# Interface changes in a minibinder against bacterial acetaldehyde dehydrogenase

The target was a bacterial acetaldehyde dehydrogenase.

Target sequence: MVERVLATNAALETIGRLRNKHGPLMFHQSGGCSYGSAPMCHLDREFTLGRNDIRLGEIGGCPVYMDADQFENYRHVQLTIDVAVGHGSAFSMETPEGLRFLMRSRNLTNEEEAALKNAEQSDGARTRHEGERING

Starting binder: SKAEFEKFKRALENKLRRLKRIVRDIGDPDLIKYALEEIEEFAREKFSPEDFPVAEEILEKMREVIRNA

Predicted starting complex, target first:
Amino acid sequence: MVERVLATNAALETIGRLRNKHGPLMFHQSGGCSYGSAPMCHLDREFTLGRNDIRLGEIGGCPVYMDADQFENYRHVQLTIDVAVGHGSAFSMETPEGLRFLMRSRNLTNEEEAALKNAEQSDGARTRHEGERING
Amino acid sequence: SKAEFEKFKRALENKLRRLKRIVRDIGDPDLIKYALEEIEEFAREKFSPEDFPVAEEILEKMREVIRNA
């Protein structure tokens, strides 16, 4: 089973510290010149998803979302969230620790891409965020 | 487009919520200044002149948060 999004051990360790300190977190990837392709880490309860955000998976117990328009450019890759020393966005939860999350990618094989396409089709309705009721 | 406008407006609203926590829980003036600069740059990049009054309304709320800190 291939996952759309993975995390390095360093990223998982950072996520663990941030979750312990702040509670549930989430990641969101949106386009912007100032931020490039860097993922943003938010408090789960404070971030409002748009209708166009899709769930890519989960890392360290934190759901990972991406804008659908952005995702069309990434359908052929597997993503890995890493972390490094640096100054990221003021709005990302890791920034006060002097860290920044990073997004790395690799090309999927045809088999991997097909497997992810099938899984993502069956998973999409269950991963919608707060405000949606499946059974009423 | 309208879809892009709503996306960028929501992004500003999410940033406002995070700014409120930065001010309340951290209070670091340098981080607050950095956050404001980042927001203003985002607004200039993502909102057309026709849409900028909506962005400015949200920016003014952010300035109020800082003034009341």

All structures and binding outcomes described here were computed, not measured.

## Trial 1: N14D+L31S

In the starting binder, the first incumbent, N14 lay against target F47 and hydrogen-bonded to the T48 backbone, while binder L31 touched target A90. The binder bearing N14D+L31S was predicted to stick less well than the incumbent. It had no reliable pose, so the cause is uncertain, but aspartate lacks asparagine's hydrogen-bond donor and serine offers little nonpolar surface.

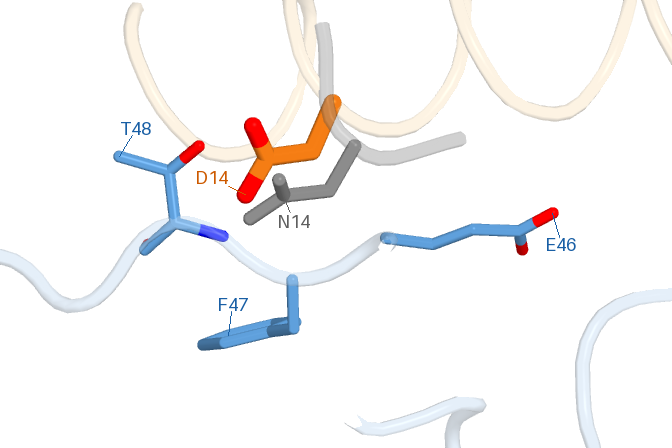
N14D is shown with the old side chain gray, the new one orange, and target E46, F47 and T48 blue. Dashes in these pictures mark polar contacts in a single prediction; the text goes by what most predictions agree on, which may be fewer bonds.

## Trial 2: R18Y+Y34L

Binder R18 rested on target F91 and M93; binder Y34 touched target A90 and hydrogen-bonded to the G88 backbone. Engineered into the incumbent, R18Y+Y34L roughly preserved predicted binding and was not kept. Y18 reached target H42, E46, F47 and F91, L34 stayed on A90, and binder I22 met F91. Losses elsewhere may have offset the gains: binder N14 left target F47 and T48, and binder E38 left F91.

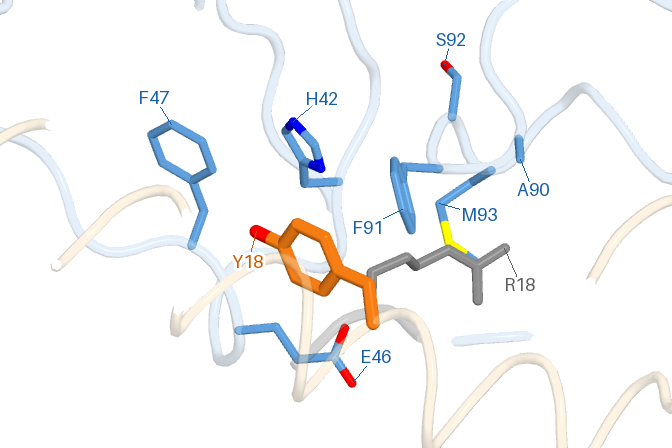
R18Y is shown with target H42, E46, F47, F91 and M93.

## Trial 3: R21D+E38M

Binder R21 lay against target L43 and formed a salt bridge with E46. Binder E38 hydrogen-bonded to target S89 and the A90 backbone and touched F91. R21D+E38M weakened predicted affinity, and the binder could not be placed reliably. Methionine cannot reproduce those hydrogen bonds, and aspartate might repel E46.

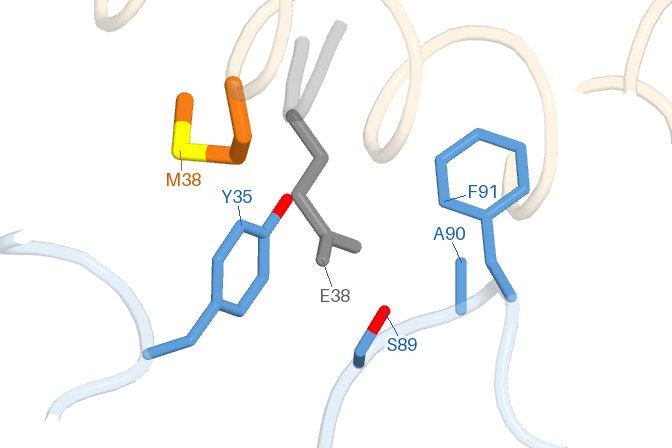
E38M is overlaid on the incumbent's pose beside target S89, A90 and F91.

## Trial 4: R21A+E38D

These changes again replaced the binder's partners for target E46 and the S89–F91 loop. With R21A+E38D, computed affinity decreased relative to the incumbent, and no dependable pose emerged. Alanine gives up the salt bridge, while aspartate keeps the charge but may be too short to reach the loop.

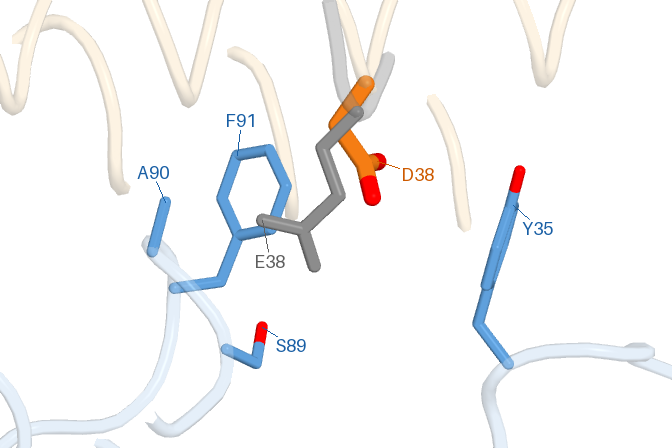
E38D is shown with target S89, A90 and F91.

## Trial 5: A35Y+E45S

On the binder's second helix, A35 sat against target F91 and E45 hydrogen-bonded to target S34. Next to the incumbent, A35Y+E45S was predicted to bind worse. Its placement was uncertain, but a tyrosine ring could plausibly crowd F91 where a methyl group had fitted.

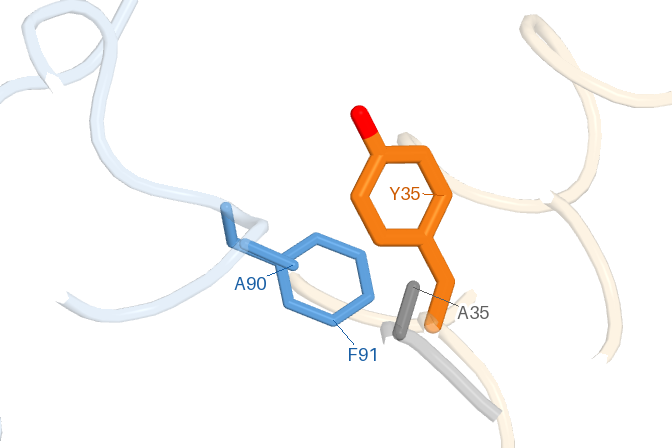
A35Y is shown beside target A90 and F91.

## Trial 6: R18W+E38V

Binder R18 and E38 approached target F91 from different helices, with E38 also bonding to the loop. The binder bearing R18W+E38V was predicted to hold less well than the incumbent and had no settled pose. Valine's inability to make those bonds may explain this, as may tryptophan's bulk.

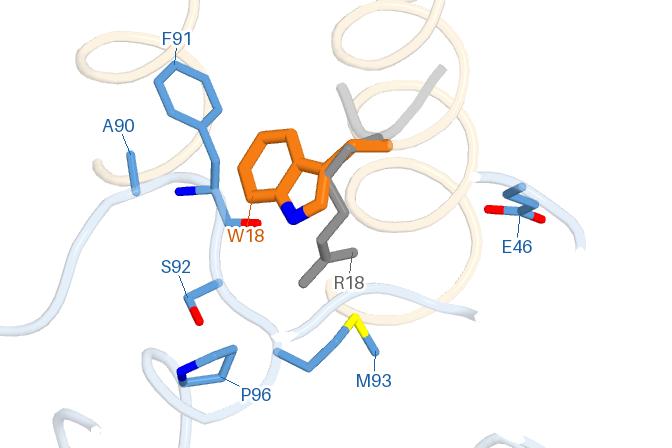
R18W is shown with target E46, F91, M93 and P96.

## Trial 7: N14K+L19I

Binder N14 engaged target F47 and T48, whereas binder L19 only grazed target F91. Introduced into the incumbent, N14K+L19I loosened modelled binding and left the pose unresolved. A long, charged lysine may be a poor substitute for a compact amide against the target backbone, though L19I could have contributed.

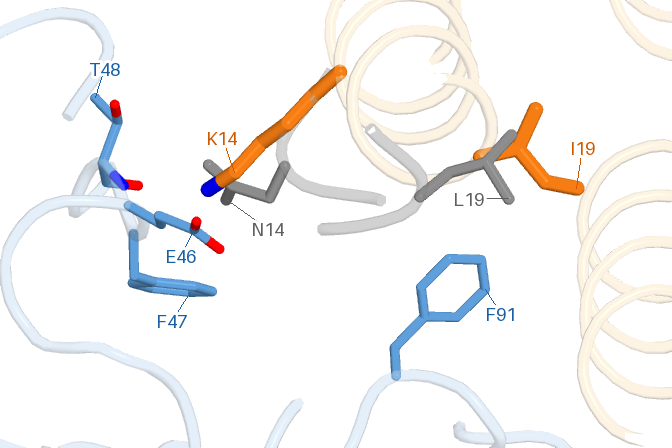
N14K+L19I is shown with target F47, T48 and F91.

## Trial 8: K15E+A35L

Binder K15 and A35 both bordered target F91. K15E+A35L weakened predicted affinity, with no trustworthy pose to inspect. Leucine may have overfilled the space beside the ring, while glutamate reverses lysine's charge and offers a shorter nonpolar stem.

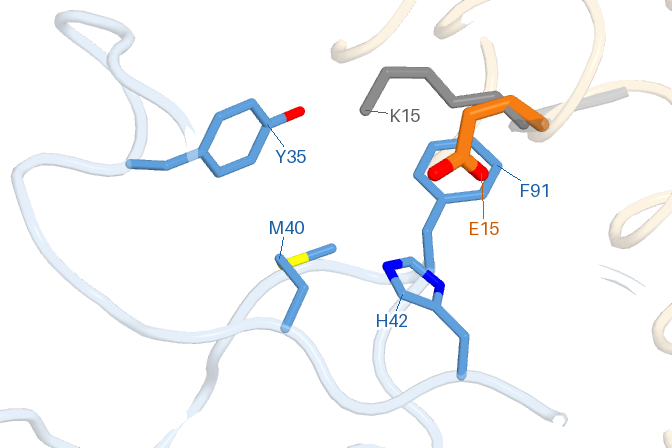
K15E is overlaid on the incumbent's pose with target Y35, M40, H42 and F91.

## Trial 9: L31M+E38L

Binder L31 touched target A90, and binder E38 held the surrounding S89–F91 loop. For L31M+E38L, computed affinity fell below the incumbent's, and the binding geometry was uncertain. Leucine is close to glutamate in size but nonpolar, so lost hydrogen bonding is a reasonable suspect.

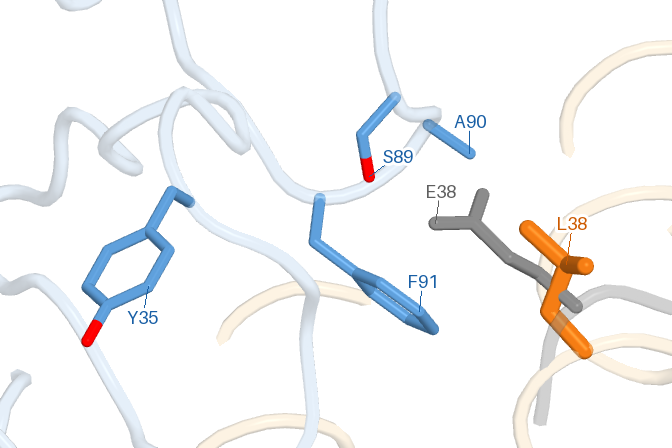
E38L is shown with target S89, A90 and F91.

## Trial 10: R17P+A35V

Binder R17 hydrogen-bonded to target T48 and the E46 backbone; binder A35 faced target F91. Compared with the incumbent, R17P+A35V was expected to bind worse, and it yielded no convincing pose. Proline would remove those bonds and could distort the first helix, while branched valine might crowd F91.

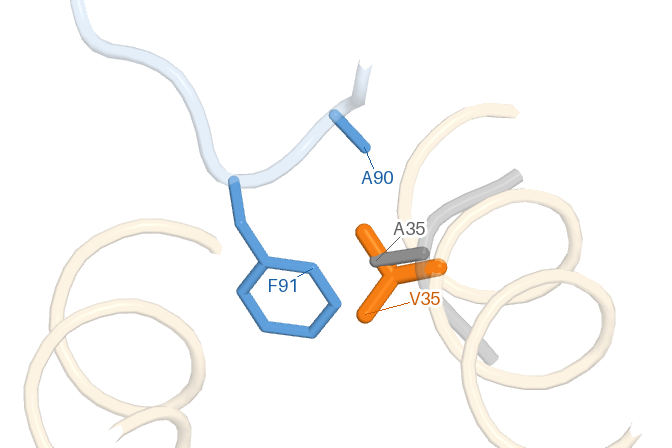
A35V is shown beside target A90 and F91.

## Trial 11: R21Y+I26M

Binder R21 contacted target L43 and E46, while binder I26 just brushed target P96. The binder bearing R21Y+I26M was predicted to stick about as well as the incumbent, which remained the starting design. Y21 kept L43 and hydrogen-bonded to target H22, M26 settled against P96, and binder N14 added packing with target T48. These contacts may have compensated for the missing salt bridge.

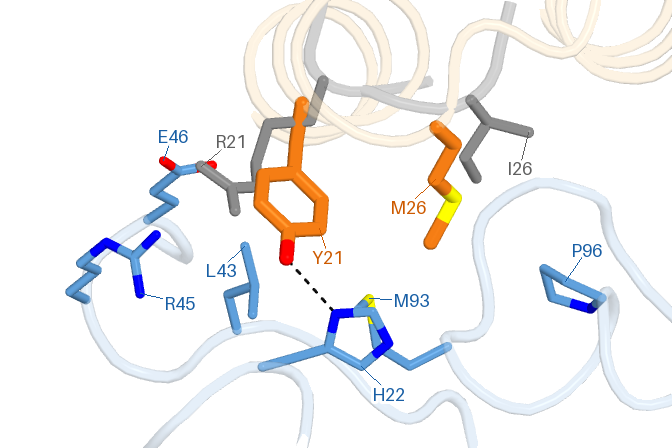
R21Y+I26M is shown with target H22, L43, E46 and P96.

## Trial 12: R18A+Y34A

Binder R18 lay on target F91 and M93, and binder Y34 engaged target G88 and A90. Built into the incumbent, R18A+Y34A greatly tightened predicted binding, and this variant became the incumbent.

A18 still touched F91, while A34 only skimmed A90. The gains came elsewhere on the first helix: binder R17, R21 and I22 now packed against target E46, M93 and F91, respectively. Removing bulk probably let that helix seat better, although neither change was tested alone.

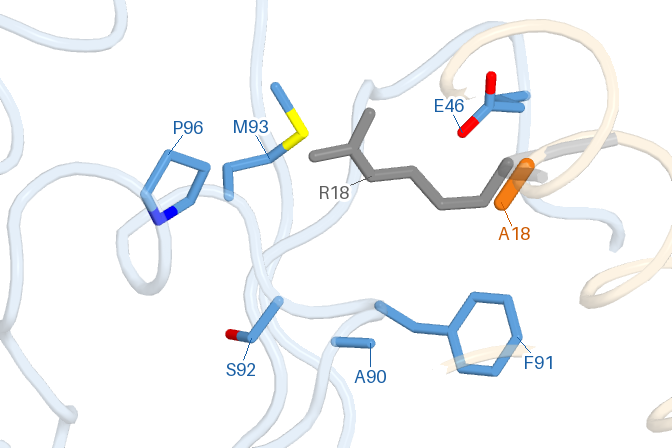
R18A is shown with target E46, F91 and M93.

## Trial 13: R10F+K15I

In the new incumbent, R10 ran along target T48 and G50, and K15 flanked target F91. R10F+K15I sharply weakened predicted affinity. F10 retained only G50, I15 still touched F91, and binder R17 lost its packing against target E46. A rigid ring may follow the T48–G50 loop less well than flexible arginine, though isoleucine could share the blame.

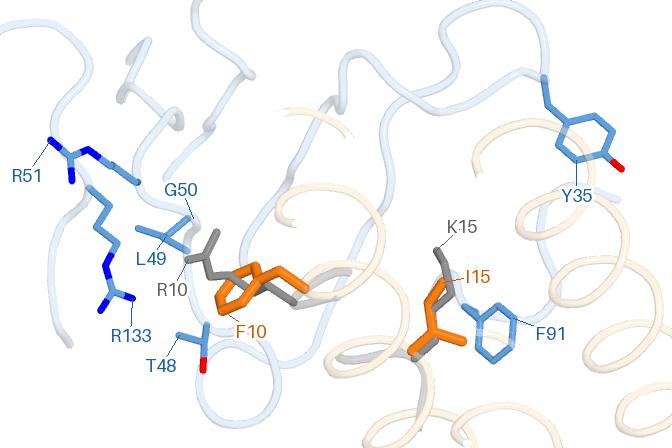
R10F+K15I is shown with target T48, L49, G50 and F91.

## Trial 14: K15M+E45K

Binder K15 contacted target F91, and binder E45 hydrogen-bonded to target S34. With K15M+E45K, computed affinity roughly matched the incumbent's, and the pair was not carried forward. M15 maintained the F91 contact, K45 found no lasting partner, and binder F42 met target C33. This suggests that lysine 15 contributed mainly its unbranched stem and that the S34 bond was dispensable.

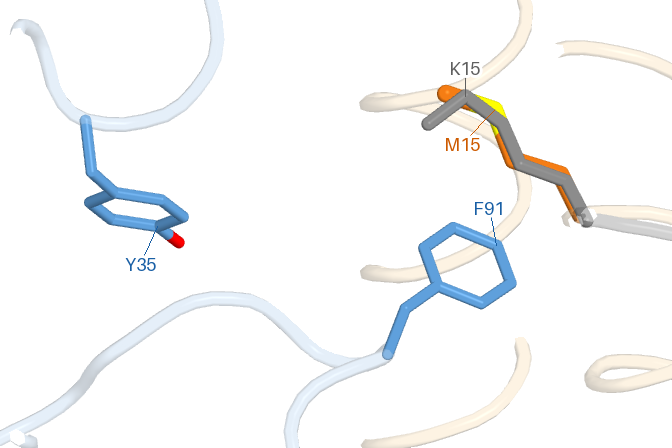
K15M is shown beside target Y35 and F91.

## Trial 15: A18H+E38I

Binder A18 and E38 both touched target F91, with E38 also hydrogen-bonding to target S89 and A90. Next to the incumbent, A18H+E38I was predicted to bind far worse. No reliable pose remained; added bulk at 18 and lost polarity at 38 are both plausible causes.

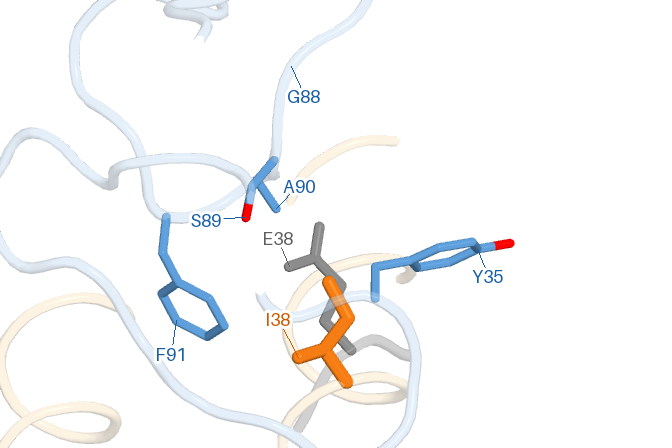
E38I is shown with target G88, S89, A90 and F91.

## Trial 16: R21E+E45T

Binder R21 spanned target L43, E46 and M93, pairing its charge with E46, while binder E45 bonded to target S34. The binder bearing R21E+E45T was predicted to stick far less well than the incumbent. E21 sat close to the like-charged E46, T45 had no stable contact, and binder R10 left target T48. Repulsion at E46 probably mattered most, outweighing a new salt bridge from binder K7 to target D69.

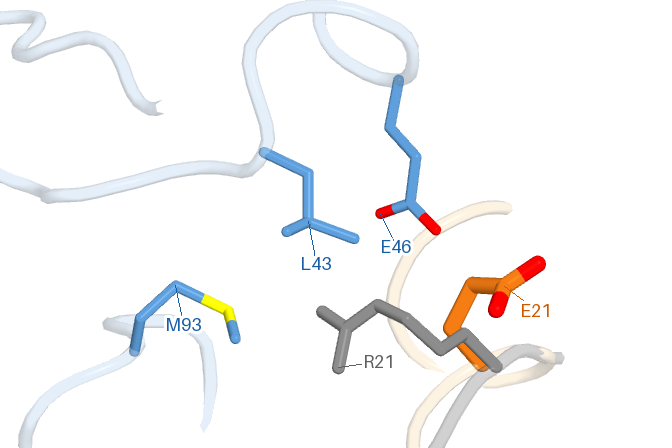
R21E is shown with target L43, E46 and M93.

## Trial 17: A18Y+I22F

Binder A18 and I22, a helical turn apart, both met target F91. Placed in the incumbent, A18Y+I22F greatly loosened modelled binding and left the pose in doubt. Two added rings may have undone the fit gained in trial 12. Tyrosine 18 had been tolerated in trial 2, but there it replaced an already bulky arginine.

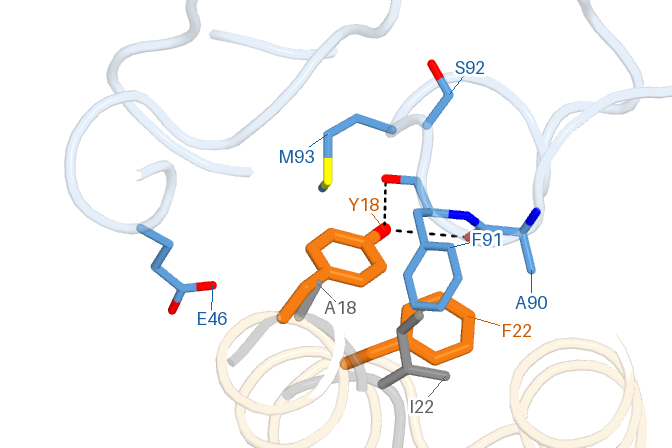
A18Y+I22F is shown with target A90, F91 and M93.

## Trial 18: R21E+I39W

Binder R21 supplied the salt bridge to target E46, and binder I39 leaned on target F91. R21E+I39W strongly weakened predicted affinity. E21 kept target L43 and M93 but again faced E46's negative charge, and W39 made no persistent contact. The binder shifted: its L19 met F91 and its I22 reached target M93 and P96, while its L31 and E38 lost packing with target A90 and F91, respectively. Repulsion and an oversized tryptophan could both have displaced it.

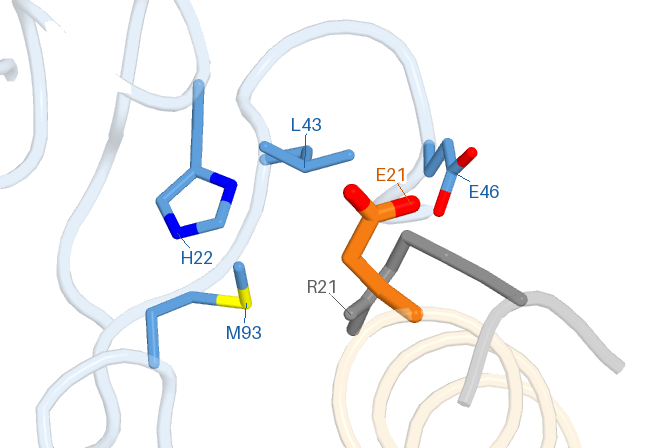
R21E is shown with target H22, L43, E46 and M93.

## Trial 19: I39A+E41R

Binder I39 lay against target F91, while binder E41 made only glancing contact with target Y35. With I39A+E41R, computed affinity rose far above the incumbent's, and the variant took its place.

A39 still touched F91, and R41 had no consistent target partner. Binder I26 gained packing with target P96, while binder R17 and I22 lost theirs with target E46 and F91. Alanine may accommodate the ring more comfortably, but the contacts do not explain so large a gain or show which change produced it.

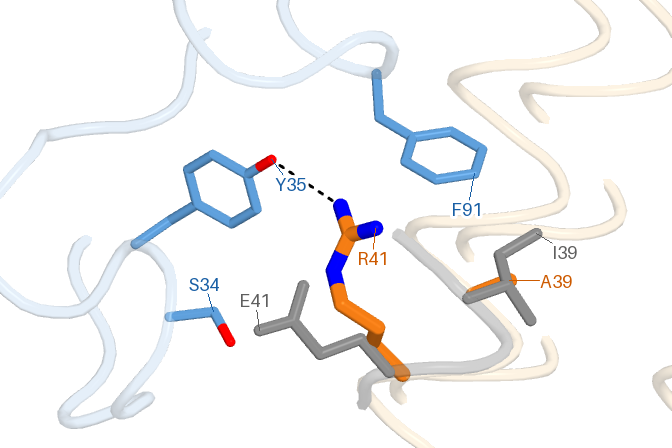
I39A+E41R is shown with target S34, Y35 and F91.

## The best design and what the target favors

The best design carried R18A+Y34A+I39A+E41R. It had a confidently modelled interface and was predicted to bind far better than the start.

Final binder: SKAEFEKFKRALENKLRALKRIVRDIGDPDLIKAALEEAERFAREKFSPEDFPVAEEILEKMREVIRNA

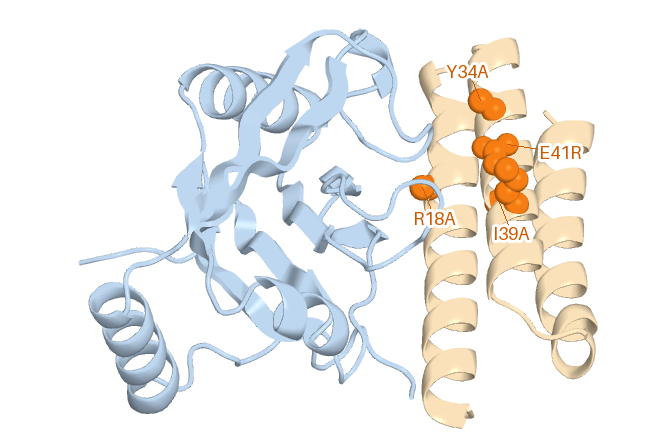
The final complex is shown with the target pale blue, the binder pale orange, and side chains differing from the start as orange spheres.

The predictions favored an uncrowded, nonpolar seat for target F91, lined by binder A35, A39 and the stem of K15, where methionine was also tolerated. Alanines at binder 18 and 34 belonged to the same preferred arrangement, with binder L31 and I26 covering target A90 and P96. Every variant that enlarged position 35 fared worse.

Around that seat, the predictions favored keeping binder E38 for hydrogen bonds to target S89 and A90, and binder N14 and R17 for target E46–T48. Binder R10 followed the target's T48–G50 loop, and binder K7, never varied, paired with target D67. Position 21 suited arginine opposite target E46, or tyrosine when accompanied by I26M.

Because all changes came in pairs, these preferences are inferences. The predictions argued against acid at binder 21, proline at 17, charged replacements at 14, any tested substitute for E38, and refilling the space around target F91 with large rings.